Client: Which surface of TssD, a type VI secretion system tube protein from Bacteroidales, does this 94-residue minibinder cover?

The target sequence is: MFSHNAFLKLGTSAEGTNMLNLMKNGYELSKCNYSFLKSIDNKGQVQSNTTGGIVDISIPSIPTKELIEWSLNSRKYLDGMIVFCDDSGIPLEKIQLFDAACVSMEISYIKTGNAYISTSLVLSVKKMTIGRYSYESKWINK

The starting binder is: DDAAAAAADDDADEEFERFFNKLLSLMLAVAERSDDDDDDVEVRLRVSRDEDETTVALEMEDPKDQGAAAERFRRRFRPGGDATFDIHGDDDDD

Co-folded model of the target and the binder:
């Protein structure tokens, strides 16, 4: 991977964020984009407590039953995290997702010579926090 | 499809999941045929949710067909089991 390795792990366990466990029990992502919303008052100040957002992720395969059930069940909210690792498998940054709903899933098969299959998910996340593991060390250094 | 089958499905998620799986199977069959015939194709199976409504759409496109067959099958589902059935295209596939 050109960039760092990224993984989605569903569930509430804080453990198992090393690369070996993530490859075994998570989803290796081929794409991960996220944004979050902060409310701004009339003076342009960011209101605390507004950290929800949208997460776009892709995996290079057909979806698993877990992902299918998540996308098909309109009331299924899951917790999880996205973990970014360096080339040595050390977590650089963790993004915790709370009450994430899968609002879109797209399975794409594209053949223009070589064939590609991918599954993209759009998540609407009530709360996102940037984990302190790797990002905190850079954040503290300012 | 028959009304007795629809009446026997008390779990709206089962009917929706069954339809999704049929479209997924169709998508995979198209992919396999494209590989066998060495034809270019784009196939997308999309599930999207808008408030209390879920839409499943299978789109197939031949790049040479100038996008004329972009949307073939679409079905919408609402909580409570009501489903509206829309098919946009010239094929009669399920």
């Amino acid at each position: 991977m050109f960039s760092h390795n990224a993984f989605l792990k569903l569930g509430t366990s804080a453990e198992g964020t090393n690369m070996l466990n993530l490859m075994k029990n998570g989803y290796e992502l081929s794409k991960c984009n996220y944004s979050f919303l902060k409310s701004i008052d009339n003076k342009g100040q960011v209101q605390s407590n507004t950290t929800g957002g949208i997460v776009d992720i892709s995996i290079p395969s057909i979806p698993t039953k877990e992902l299918i059930e998540w996308s098909l069940n309109s009331r299924k909210y899951l917790d999880g995290m996205i973990v970014f690792c360096d080339d040595s498998g050390i977590p650089l940054e963790k993004i915790q997702l709370f009450d994430a709903a899968c609002v879109s899933m797209e399975i794409s098969y594209i053949k223009t010579g070589n064939a590609y299959i991918s599954t993209s998910l759009v998540l609407s996340v009530k709360k996102m926090t940037i984990g302190r593991y790797s990002y905190e060390s850079k954040w503290i250094n300012k | 499809d028959d009304a007795a089958a629809a009446a026997a499905d008390d779990d709206a998620d089962e009917e929706f999941e069954r339809f999704f799986n049929k479209l997924l199977s169709l998508m995979l069959a198209v992919a396999e045929r494209s590989d066998d015939d060495d034809d270019d194709v784009e196939v997308r199976l999309r599930v999207s949710r808008d408030e209390d409504e879920t839409t499943v759409a299978l789109e197939m496109e031949d790049p040479k067909d100038q996008g004329a067959a972009a949307e073939r099958f679409r079905r919408r589902f609402r909580p409570g089991g009501d489903a509206t059935f829309d098919i946009h295209g010239d094929d009669d596939d399920d």

Consultant: It covers a target strand, V103 to K111, and a neighbouring helix bearing I68 and L72. The binder's first strand pairs with that strand through backbone hydrogen bonds, while its first helix lays side chains across both elements. All structures and binding outcomes here are computed predictions, not measurements.

Client: The first trial is D9H/R44H. Binder D9, in the helix, has no steady target contact, and R44, in the strand, rests on target E106. How does it compare with the start?

Consultant: It is predicted to roughly match the start, which remains the working design. H9 grazes target R75, while H44 hydrogen-bonds to target S108 and leans on I110. The new contacts may simply offset the old one.

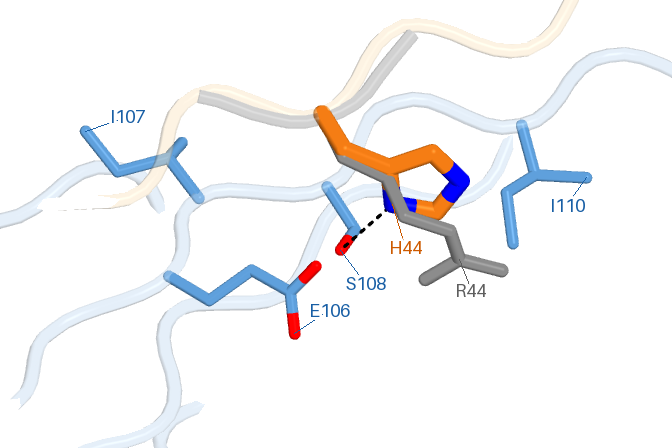
R44H is shown near target E106, S108 and I110, with the old side chain gray, the new one orange and target residues blue. Throughout, dashed lines are the polar contacts of just the one model drawn; some don't hold up in repeat predictions, and the text doesn't count them.

Client: Suppose D9H/R49H goes in. Binder R49 pairs with target V103, touches S74 and hydrogen-bonds to the backbone of N73 and S74. What happens to predicted binding?

Consultant: It is expected to improve, and this becomes the working design. H49 keeps the strand pairing, hydrogen-bonds to the backbone of target S71 and nestles against L72, S74 and V103. H9 finds no steady partner. A compact polar ring may suit the site around position 49, though neither edit is tested alone.

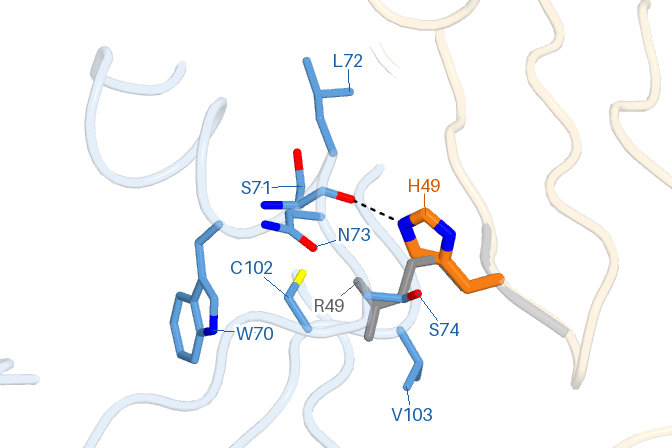
R49H is shown among target S71, L72, N73, S74 and V103.

Client: Which is predicted to bind more tightly, F20L/D39A or the working design? Binder F20, in the helix, sits against target I68, L72 and M105, and loop residue D39 only brushes target K111.

Consultant: The working design, by a large predicted margin. L20 still reaches target I68 and L72 but misses M105, while A39 stays marginal. Leucine may be too small for this hydrophobic patch, although the lost negative charge could also matter.

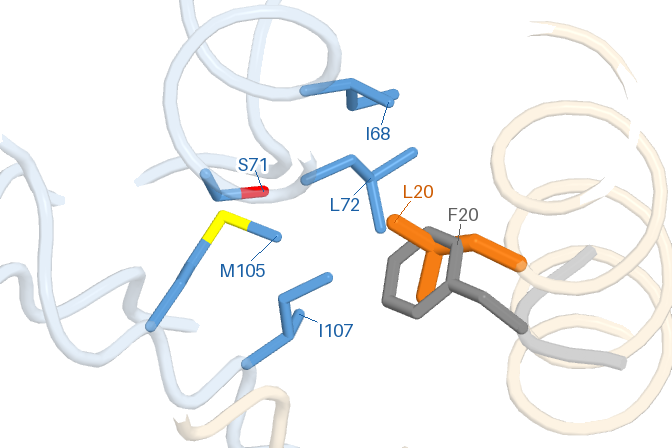
F20L is shown facing target I68, L72 and M105.

Client: Is V47A/D62I a gain or a loss? Binder V47 touches target L72 and makes backbone hydrogen bonds to S104 and M105. Binder D62, in a loop, has no lasting contact.

Consultant: A large predicted loss. A47 keeps the pairing with target M105 but gives up L72 and S104, and binder I62 finds no partner. Binder D38 also loses its salt bridge to target K111. The cost could come from either edit.

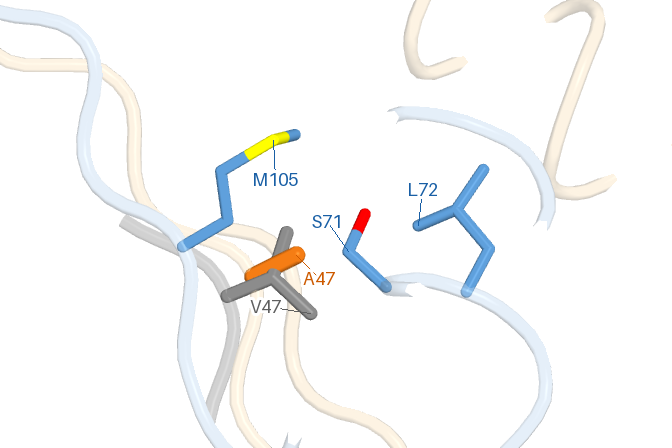
V47A is shown beside target S71, L72 and M105.

Client: How does E17D/F20Y/V47I fare? All three original binder residues touch target L72, with F20 also covering I68 and M105.

Consultant: It is predicted to fall far below the working design, and no reliable binding arrangement emerges. An added hydroxyl and a larger branched side chain might crowd the patch, but there are no dependable contacts to confirm that.

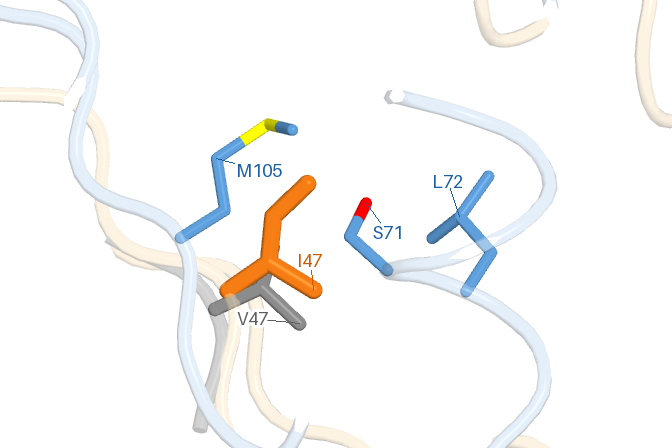
V47I is shown with target S71, L72 and M105.

Client: What happens with E42W/S48G? In the binder strand, E42 lies against target I110, and S48 skims target V103 and S104.

Consultant: Modelled binding weakens. Both new residues keep the same partners, while the binder loop at D38 and D40 loses contacts with target K111 and G113. Tryptophan's bulk seems to add little, and glycine may loosen the strand.

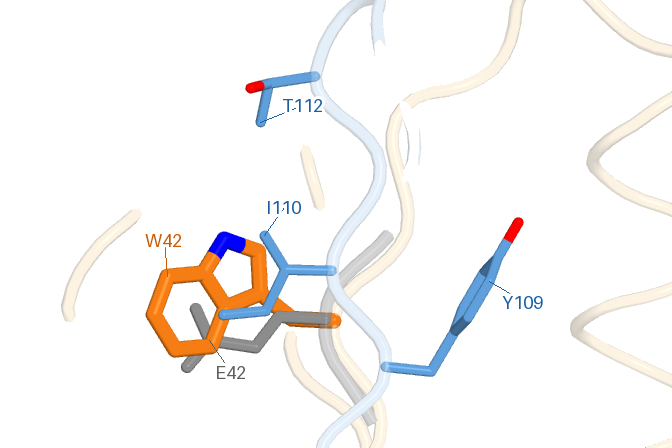
E42W is shown near target Y109, I110 and T112.

Client: Compare F20I/A31N/D35Q with the working design. Along the binder helix, F20 covers the hydrophobic patch, A31 meets target Y109, and D35 lightly touches target Y109 and K111. Which is expected to hold better?

Consultant: The predictions strongly favor the working design, and the variant cannot be placed with confidence. Losing the aromatic ring and putting a larger polar group beside target Y109 could unsettle the helix at separate points.

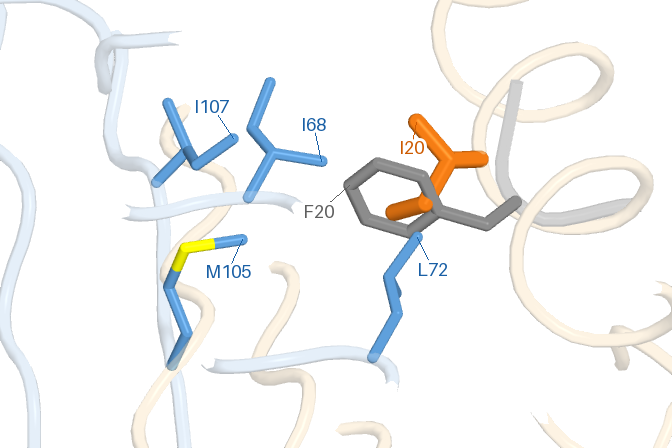
F20I, laid onto the earlier design's pose, is shown with target I68, L72, M105 and I107.

Client: Would F20V/L24I/L45Y help or hurt? Next to F20 and its patch, binder L24 grazes target I68 and I107, while binder L45 meets target I107 through both backbone and side chain.

Consultant: It is predicted to hurt badly, leaving the binder's placement uncertain. Valine may underfill the patch while tyrosine crowds the space beside target I107, though the effects cannot be separated.

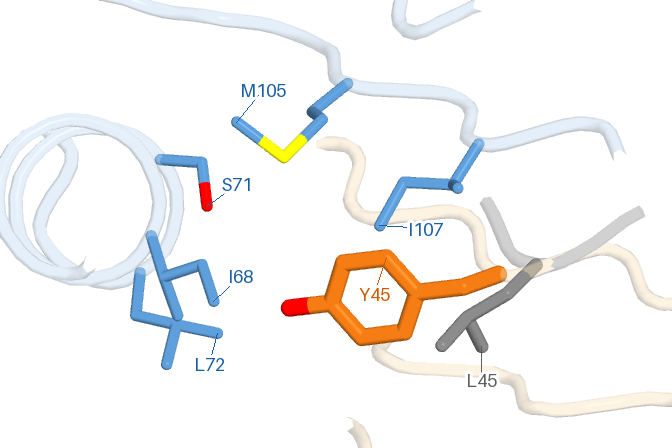
L45Y is shown near target I68, L72, M105 and I107.

Client: How does A31S/D90S measure up? Binder A31 rests on target Y109, and loop residue D90 has no regular target partner.

Consultant: It is expected to underperform the working design. S31 still touches target Y109 and adds a backbone hydrogen bond to it, and binder S34 gains bonds to target Y109 and K111. However, binder D38 loses its salt bridge and D40 its bond to target G113. Extra hydrogen bonds apparently need not repay what is lost nearby.

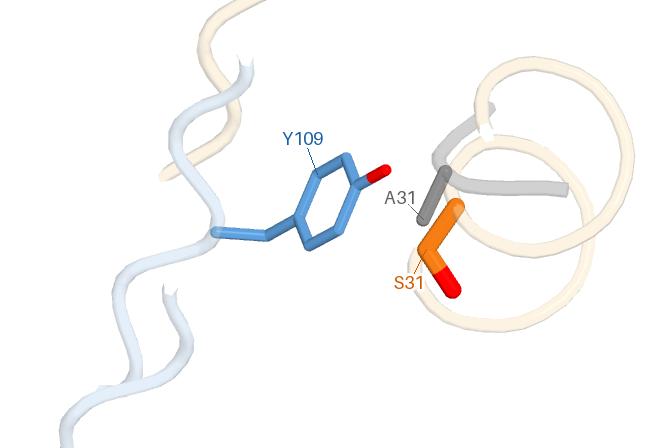
A31S is shown next to target Y109.

Client: Suppose the binder takes D39Q/V41W. Its D39 brushes target K111, and V41, at the start of the strand, touches target Y109 and pairs with the K111 backbone. What follows?

Consultant: Binding is predicted to weaken. W41 keeps those contacts and also presses on target K111, but binder D40 loses its hydrogen bond to the backbone of target G113. The large ring may nudge the adjoining loop aside.

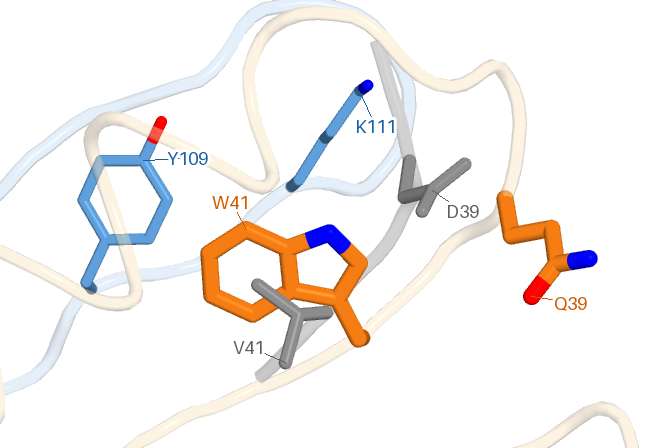
V41W and D39Q are shown with target Y109 and K111.

Client: Which is modelled as tighter, M27N/D38Y or the working design? Binder M27 stretches from the helix across target I107, S108 and Y109, and D38 forms the salt bridge with target K111.

Consultant: The working design is computed to be far tighter, and the variant has no trustworthy docked position. Asparagine lacks methionine's nonpolar reach and tyrosine lacks aspartate's charge, so either could be responsible.

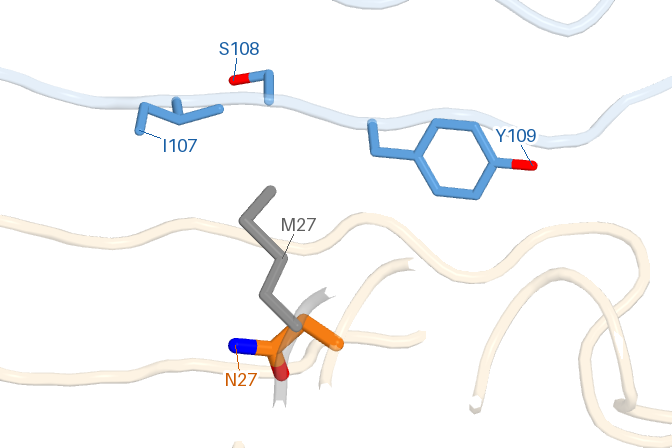
M27N is shown beside target I107, S108 and Y109.

Client: Is D38Q/R44H/H49F a gain or a loss? Binder D38 bridges to target K111, and R44 now bridges to target E106 and bonds to S108. Binder H49 bonds to the target S71 backbone amid L72, S74 and V103.

Consultant: A large loss in predicted binding. Both salt bridges disappear, though H44 contacts target S108 and I110. F49 sits among the same neighbours but cannot make histidine's side-chain hydrogen bond. Since R44H appears tolerated in the first trial, the polar contacts at 38 and 49 are the likelier causes.

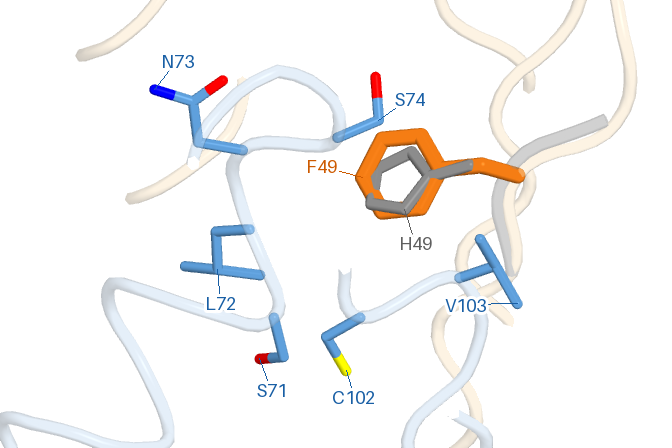
H49F is shown among target S71, L72, S74 and V103.

Client: How do you rate A31W/V43W? Binder A31 touches target Y109, and binder V43 pairs with that tyrosine's backbone.

Consultant: It is predicted to trail the working design badly, with no convincing bound arrangement. Two tryptophans probably demand more room than exists around target Y109.

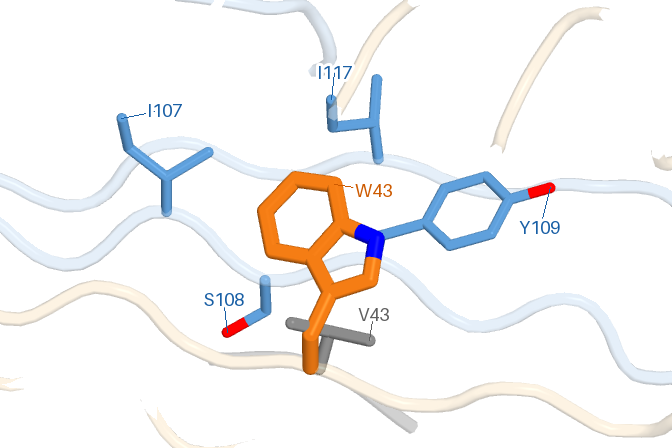
V43W is shown near target I107, S108, Y109 and I117.

Client: What would M27S/D35S/L45F do? Binder M27 spans target I107 to Y109, D35 skims target Y109 and K111, and L45 lies on target I107.

Consultant: Binding is expected to weaken sharply, and the modelled complex is too uncertain to read. Serine removes nonpolar surface from the helix, and a rigid ring on the strand may be a poor substitute.

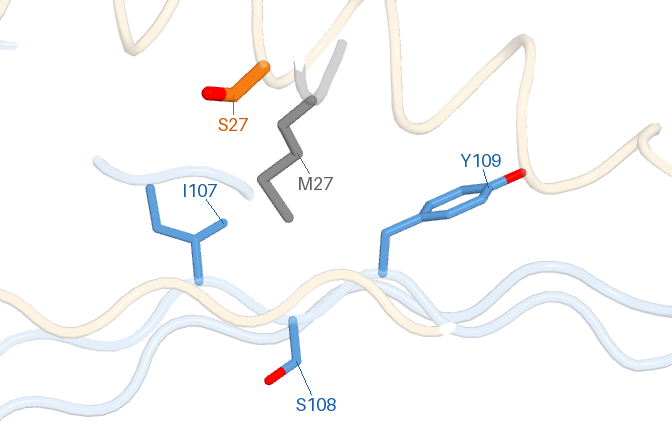
M27S, laid onto the earlier design's pose, is shown with target I107, S108 and Y109.

Client: Between L24K/R44Q/L45S and the working design, which is expected to bind better? Binder L24 grazes target I68 and I107, R44 engages target E106 and S108, and L45 contacts target I107.

Consultant: The working design, by a wide computed margin. The variant's position is unresolved. Charged and polar replacements for the leucines probably suit the hydrophobic surface poorly, and glutamine cannot keep the salt bridge.

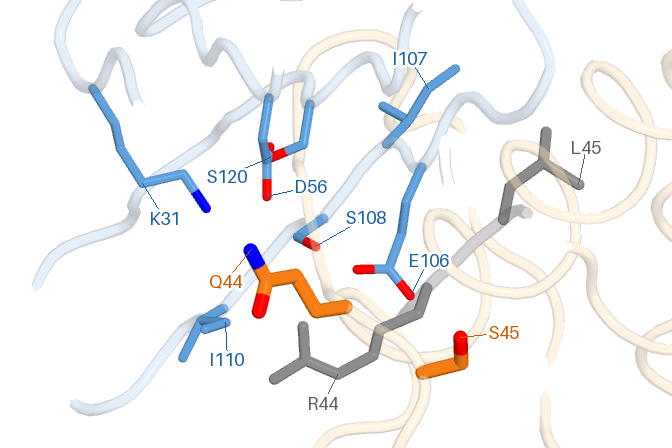
L45S and R44Q, laid onto the earlier design's pose, are shown near target E106, I107, S108 and I110.

Client: Does D11L/F20M/L45P add to modelled binding or subtract? Binder D11, in the helix, has no steady contact, F20 covers target I68, L72 and M105, and L45 pairs with target I107.

Consultant: It subtracts heavily in the prediction, and no dependable complex results. Proline lacks the backbone hydrogen that strand pairing needs, making it a plausible culprit alongside the missing aromatic ring.

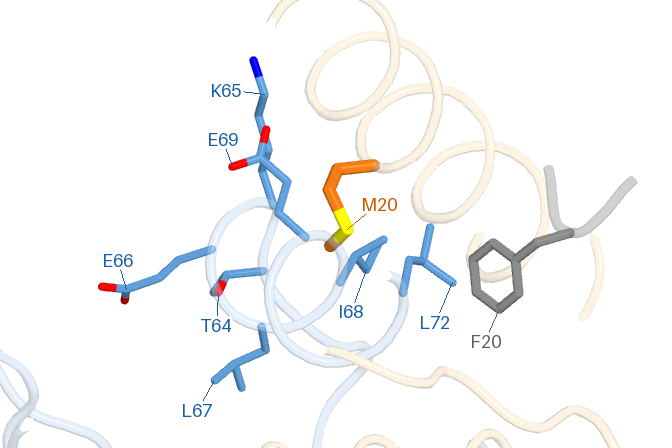
F20M, laid onto the earlier design's pose, is shown near target K65, I68, E69 and L72.

Client: How does A31Y/F85A compare? Binder A31 sits against target Y109, while loop residue F85 makes no consistent target contact.

Consultant: It is expected to do far worse than the working design, and where it would sit is unclear. Tyrosine may be too bulky at 31, and removing F85 could disturb the binder's own fold.

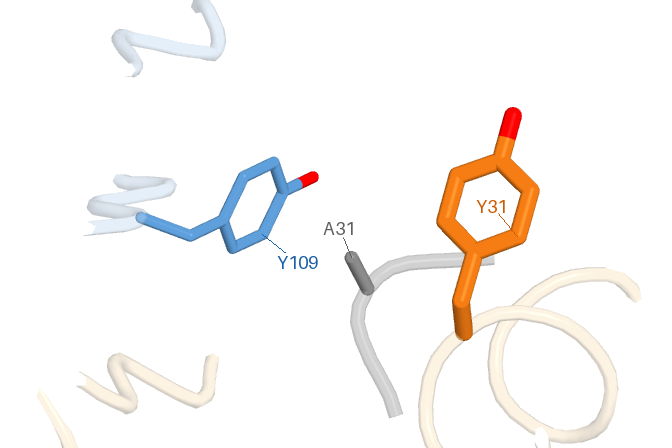
A31Y, laid onto the earlier design's pose, is shown beside target Y109.

Client: Suppose D13L/F16S/V47A is introduced. In the binder helix, D13 has no steady partner and F16 touches target L72. Binder V47 also touches L72 and bonds through its backbone to target S104 and M105. What happens?

Consultant: Predicted binding improves, and this becomes the working design. L13 settles against target L72 and N73, S16 only grazes L72, and A47 keeps the M105 pairing. Binder H9 now engages target N73 and R75, and binder S34 bonds to target Y109. Leucine may supply a new hydrophobic anchor while the smaller residues let the helix shift. V47A also appears in a large predicted loss, so its effect may depend on its companions.

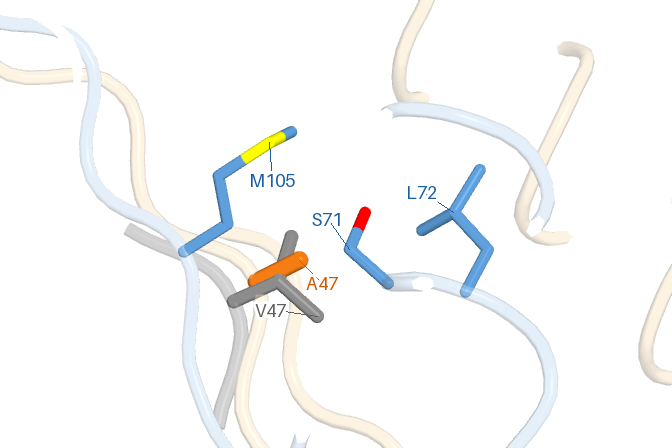
V47A is shown alongside target S71, L72 and M105.

Client: Which design comes out best overall?

Consultant: That one, carrying D9H/D13L/F16S/V47A/R49H. It is predicted to bind far better than the start, with a confidently modelled interface.

Its sequence is: DDAAAAAAHDDALEESERFFNKLLSLMLAVAERSDDDDDDVEVRLRASHDEDETTVALEMEDPKDQGAAAERFRRRFRPGGDATFDIHGDDDDD

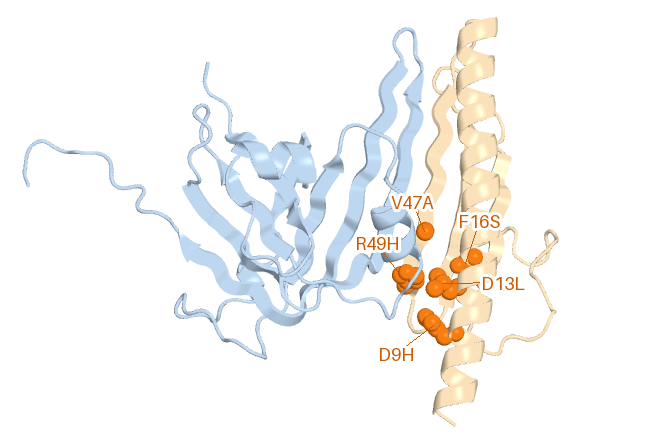
The whole final complex is shown with the target pale blue, the binder pale orange and side chains that differ from the start as orange spheres.

Client: So what does this target want from a binder?

Consultant: The predictions favor a binder strand, V41 to H49, paired along target K111 to V103, with nonpolar side chains covering the adjacent surface. That means aromatic F20 on target I68, L72 and M105, flexible M27 and L45 around target I107, and a small A31 against target Y109. At one end they favor a hydrogen-bonding ring at binder 49, plus leucine at 13 together with small residues at 16 and 47. At the other they favor an acidic binder D38 near target K111.

They disfavor bulky rings around target Y109, smaller or more polar replacements at binder 20, 27 and 45, and glycine or proline in the pairing strand. Because the edits come in groups, each of these preferences is an inference about side chains working together.